Designing a nanobody against the flagellar export chaperone FliS

Target, FliS from Oscillospiraceae: MNPYQKYMQQSVTTMTPGQLLIALYDKAITEINKAIIFIEEKDIPRAHNSIMRVSDIVDALDAHLKVKYEISDNLAALYQYFRERLVQANVKKDPEILKEILPMITDLRDAFFEANKLVK

Starting nanobody: QVQLVESGGGLVQAGGSLRLSCAASGNIRILSRMGWYRQTPGSQRELVATILVIGKHFAGNTNYVDSVKGRFTISGDNAKNTVYLQMSSLKPEDTAVYYCNLISFGLFGSDEEDYWGQGTQVTVSS

The site is mostly helical. It includes the target's N74, L75, L78 and Y81, a stretch from P103 to N116, and a loop carrying Y69 and E70. All structures and outcomes here are model predictions, not experimental results.

Numbering is sequential along each chain, not by an antibody scheme. Changes are always in the binder, and each variant is built on and compared with the working design, the best so far.

1. Problem: Good or bad for predicted binding: I30E+F58L+L107G?

Solution: Very bad. Beforehand, I30 in CDR1 rests against target D107 and A111, F58 in CDR2 grazes target M104, and L107 in CDR3 meets target A111 and F112. The variant cannot be placed reliably, so its contacts are unknown. Glutamate beside an aspartate and the removal of a hydrophobic side chain are both plausible costs. The starting design stays.

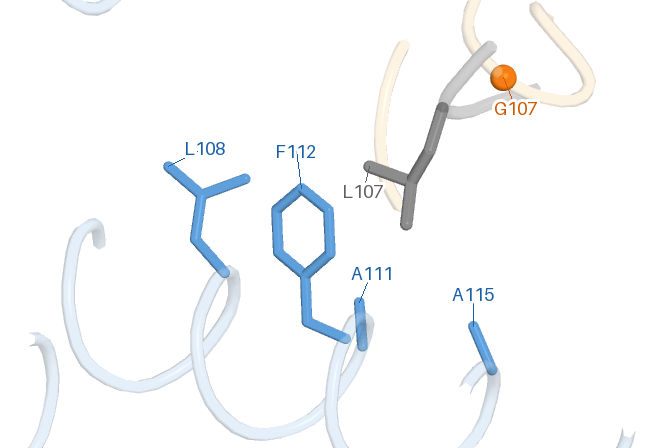
L107G near target A111 and F112, with the variant laid onto the earlier pose, the old side chain gray, the new orange and target residues blue. Dashes in these pictures mark polar contacts in a single prediction; a bond that most other predictions lack is treated as absent in the text.

2. Problem: Describe the change in predicted affinity from L31F+F108Y.

Solution: It falls. In the working design, L31 in CDR1 touches target L75, and F108 in CDR3 lies against target Y69 and F112. Both replacements are larger, but with no dependable pose, crowding is only a guess. The pair is dropped.

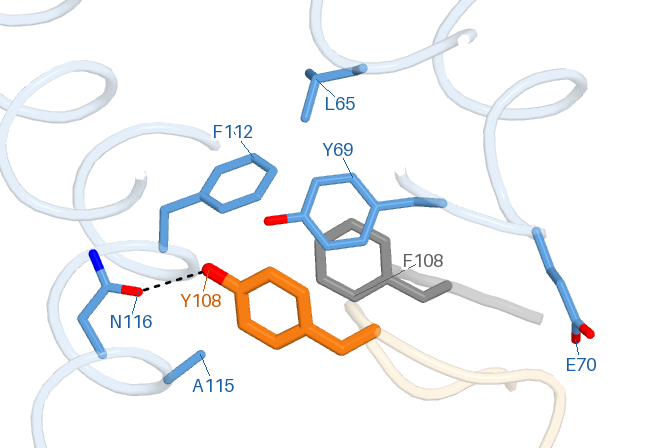
F108Y with target Y69, F112 and N116.

3. Problem: What is the binding verdict on L52M+I54V+E112V?

Solution: Favorable, with stronger binding predicted. In CDR2, M52 keeps leucine's contact with target N74 but loses target L78, while the smaller V54 still reaches target L78, M104 and L108. Binder A59 gains contact with target M104, and the G60 backbone hydrogen-bonds to target Y81, suggesting that the loop settles better. Position 112 in CDR3 has no lasting contact before or after. No single change can take the credit, and all three carry forward.

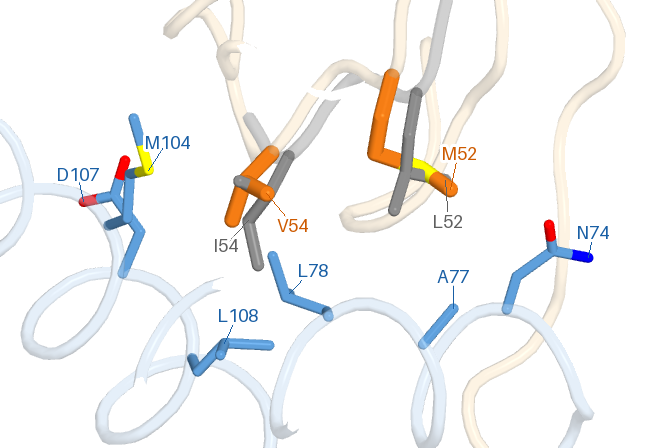
I54V and L52M with target N74, L78, M104 and L108.

4. Problem: Would F105L+F108Y hurt how the binder sticks?

Solution: Yes, it is predicted to hurt. In CDR3, L105 touches target N74 as phenylalanine did. Y108 keeps target Y69 and F112 and adds a hydrogen bond to target N116. These contacts do not explain the decline, though losing the broad ring at 105 may matter. Neither change is kept.

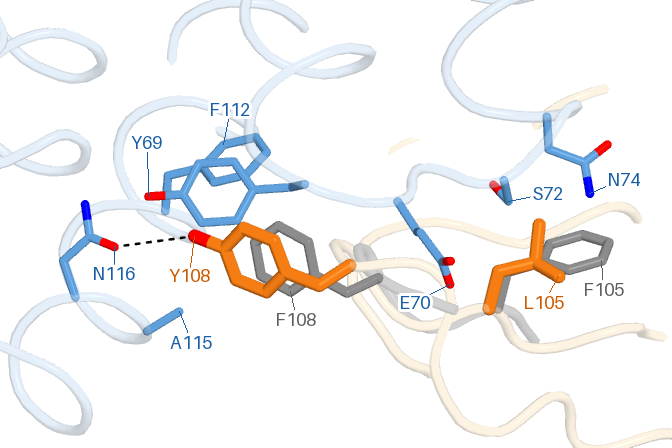
F108Y and F105L with target Y69, N74, F112 and N116.

5. Problem: What happens to predicted binding with I30V?

Solution: It increases. Valine retains isoleucine's contacts with target D107 and A111 and also reaches target L108. Being one carbon smaller, it may sit more snugly against the helix. This lone change joins the working design.

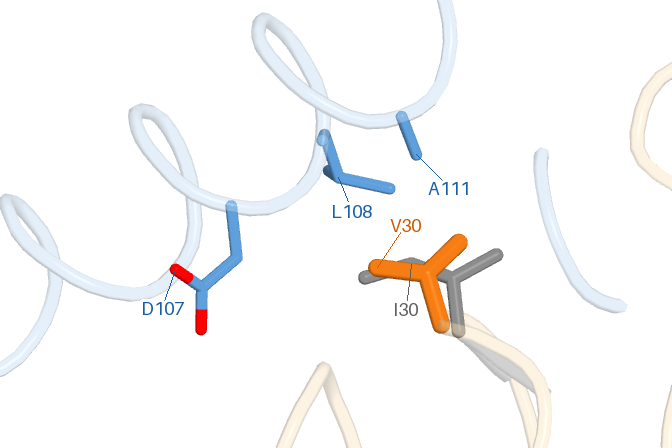
I30V with target D107, L108 and A111.

6. Problem: Is R33T+G109S+S110G likely to harm binding?

Solution: Yes, the prediction is weaker binding. Threonine at 33 in CDR1 loses arginine's hydrogen bond to target N74, probably for lack of reach. In CDR3, S109 loses glycine's backbone hydrogen bond to the target E70 backbone, and neither residue at 110 holds a contact. Binder M52 regains target L78, but the variant is set aside.

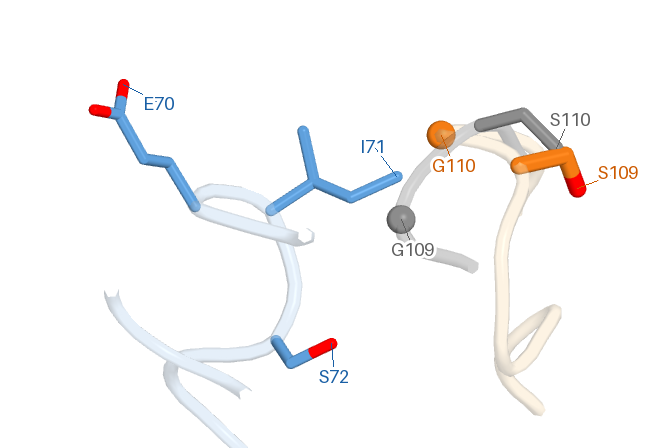
G109S and S110G with target E70, I71 and S72.

7. Problem: Good or bad for predicted binding: G109S+S110N?

Solution: Good. S109 again gives up the bond to target E70. This time, however, N110 leans on target Y69 and hydrogen-bonds to the E70 backbone, where serine had no stable contact. Asparagine's amide suits an exposed loop backbone and plausibly replaces the lost link. Both changes carry forward.

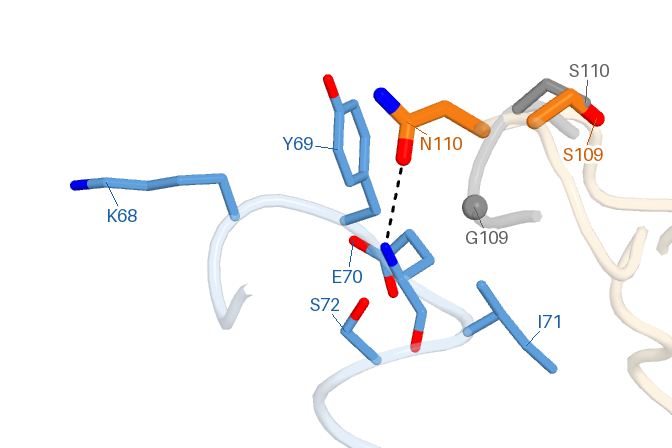
S110N and G109S with target Y69 and E70.

8. Problem: Describe the change in predicted affinity from V30Y.

Solution: It falls sharply. Tyrosine still touches target D107 and A111 but loses valine's contact with target L108. Binder L31 also parts from target I71 and N74, and binder F105 from target E70, although binder H57 gains a hydrogen bond to target D107. The ring seems too bulky here, dislodging its neighbors. V30 stays.

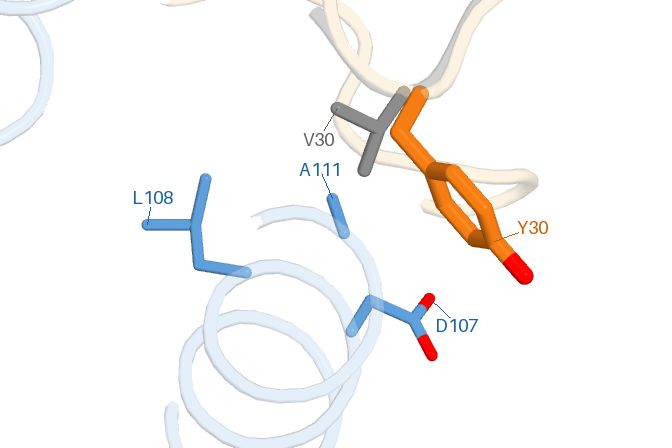
V30Y with target D107, L108 and A111.

9. Problem: What is the binding verdict on G55N+N110H?

Solution: Unfavorable, with weaker binding predicted. In CDR2, glycine 55 only brushes target D107, whereas asparagine presses against it and forms a hydrogen bond. H110 keeps target Y69 but loses the bond to the target E70 backbone. That loss, or the loss of glycine's flexibility, may outweigh the gain. Both changes are dropped.

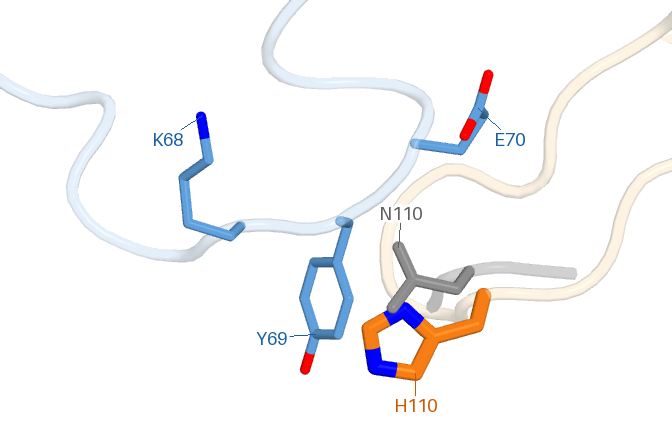
N110H with target K68, Y69 and E70.

10. Problem: Would R33S+G106D hurt how the binder sticks?

Solution: Yes, it is predicted to hurt badly. S33 loses the hydrogen bond to target N74. In CDR3, G106 skims target I71, while D106 skims target S72 instead. Binder N61 loses its bond to the target A77 backbone, and binder L31 and F105 lose target I71 and E70, respectively. Binder M52, L107 and F108 gain target L78, L75 and Y69, respectively, suggesting a shifted but poorer fit. The working design stands.

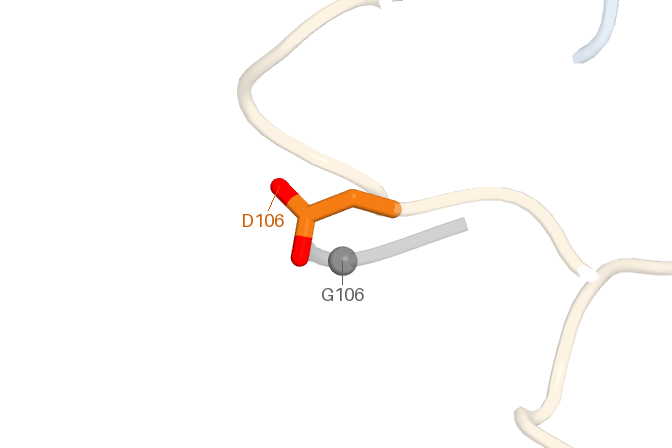
G106D, with no target residue close enough to be drawn.

11. Problem: What happens to predicted binding with R33K+L107S?

Solution: It decreases. Lysine preserves the hydrogen bond to target N74. Binder L107 spans target A111, F112 and A115, but serine touches only F112, and binder V112 loses a contact it has by now made with target E70. A small polar side chain probably covers this nonpolar patch poorly. Neither change is kept.

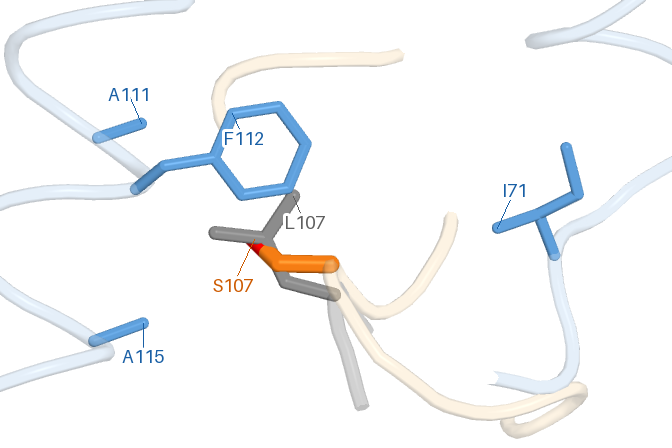
L107S with target A111, F112 and A115.

12. Problem: Is R33K+H57Y+F108W likely to harm binding?

Solution: Yes, the prediction is weaker binding. K33 now only grazes target N74, without arginine's hydrogen bond. Y57 in CDR2 meets target P103 and M104 as histidine does. W108 adds target Y69 to phenylalanine's current partners, target F112 and A115. Yet binder N110 loses target Y69, L31 loses target I71, and F105 loses target E70. The larger rings may displace neighbors, though the cause is not isolated. The variant is discarded.

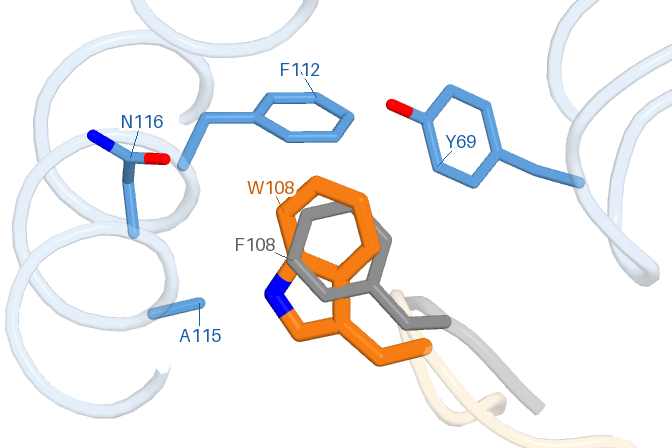
F108W with target Y69, F112, A115 and N116.

13. Problem: Good or bad for predicted binding: V54E+G55A+G106Y?

Solution: Very bad, and no trustworthy pose emerges. Binder V54 sits among target L78, M104 and L108, where burying a charge would likely be costly. Binder G55 and G106 lightly touch target D107 and I71, respectively, and side chains there could restrict the loops. None of the three is kept.

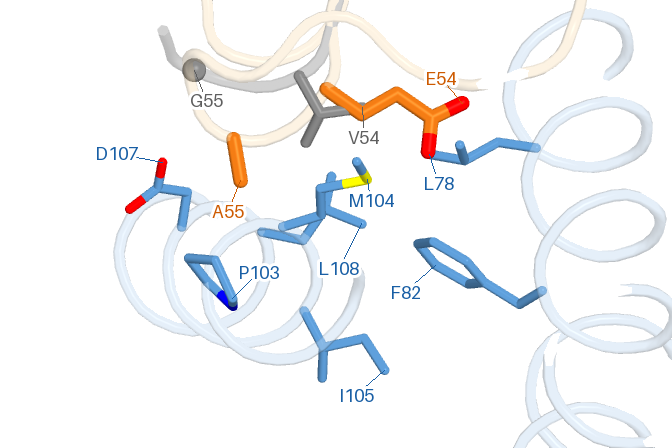
V54E and G55A near target L78, M104, D107 and L108, with the variant laid onto the earlier pose.

14. Problem: Describe the change in predicted affinity from I28Y+F108Y.

Solution: It rises. Position 28 in CDR1 has no persistent contact either way. Y108 keeps target F112 and A115, adds target Y69 and N116, and hydrogen-bonds to N116. Binder M52 gains target L78, and binder N110 now also rests against target E70. The hydroxyl plausibly helps, but F108Y also appears in losing variants 2 and 4, so its companions or the surrounding sequence seem to matter. Both changes carry forward.

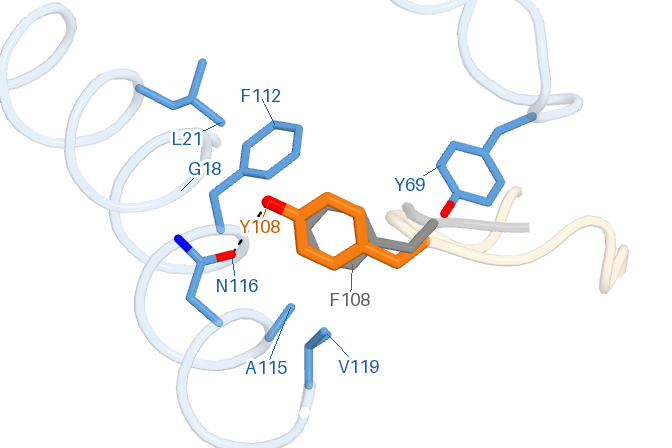
F108Y with target Y69, F112, A115 and N116.

15. Problem: What is the binding verdict on L31V+F58V?

Solution: Unfavorable, with weaker binding predicted. L31 contacts target I71, N74 and L75, while V31 keeps only I71 and picks up target L78. Position 58 remains at the fringe of target M104. Binder V30 loses target L108, and binder F105 loses target E70. Valine may fill the space at 31 less well than leucine. The pair is dropped.

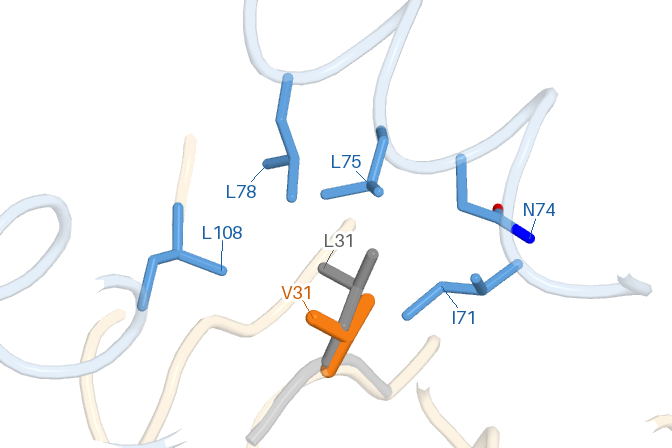
L31V with target I71, N74, L75 and L78.

The best design is variant 14, carrying I28Y+I30V+L52M+I54V+F108Y+G109S+S110N+E112V. It has a confidently modelled interface and is predicted to bind far better than the start.

Final nanobody: QVQLVESGGGLVQAGGSLRLSCAASGNYRVLSRMGWYRQTPGSQRELVATIMVVGKHFAGNTNYVDSVKGRFTISGDNAKNTVYLQMSSLKPEDTAVYYCNLISFGLYSNDVEDYWGQGTQVTVSS

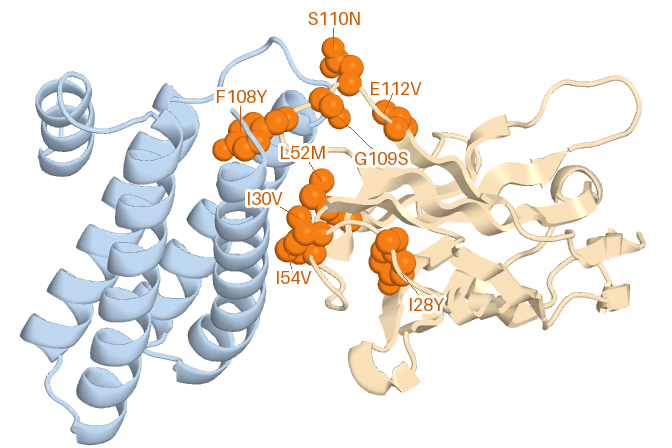
The final complex, with the target pale blue, the binder pale orange and side chains that differ from the start as orange spheres.

What does this target want? The predictions favor closely fitted nonpolar side chains against its helices: valine at binder 30 beside target L108 and A111, leucine at 31 beside target I71 and L75, methionine at 52 and valine at 54 around target L78, and leucine at 107 across target A111, F112 and A115. The best design also keeps rings at 57, against target P103 and M104, and at 105, against target I71 and N74.

The favored polar links run from binder R33 to target N74, from binder G60 and N61 to target Y81 and the A77 backbone, from binder N110 to the target E70 backbone and, in the final sequence context, from binder Y108 to target N116.

The clearest thing to avoid is a bulky ring at binder 30. The predictions also disfavor variants that put an acid at 30 or 54, shrink 107, or replace L31, R33, G55 or G106, although those changes are only tested alongside others.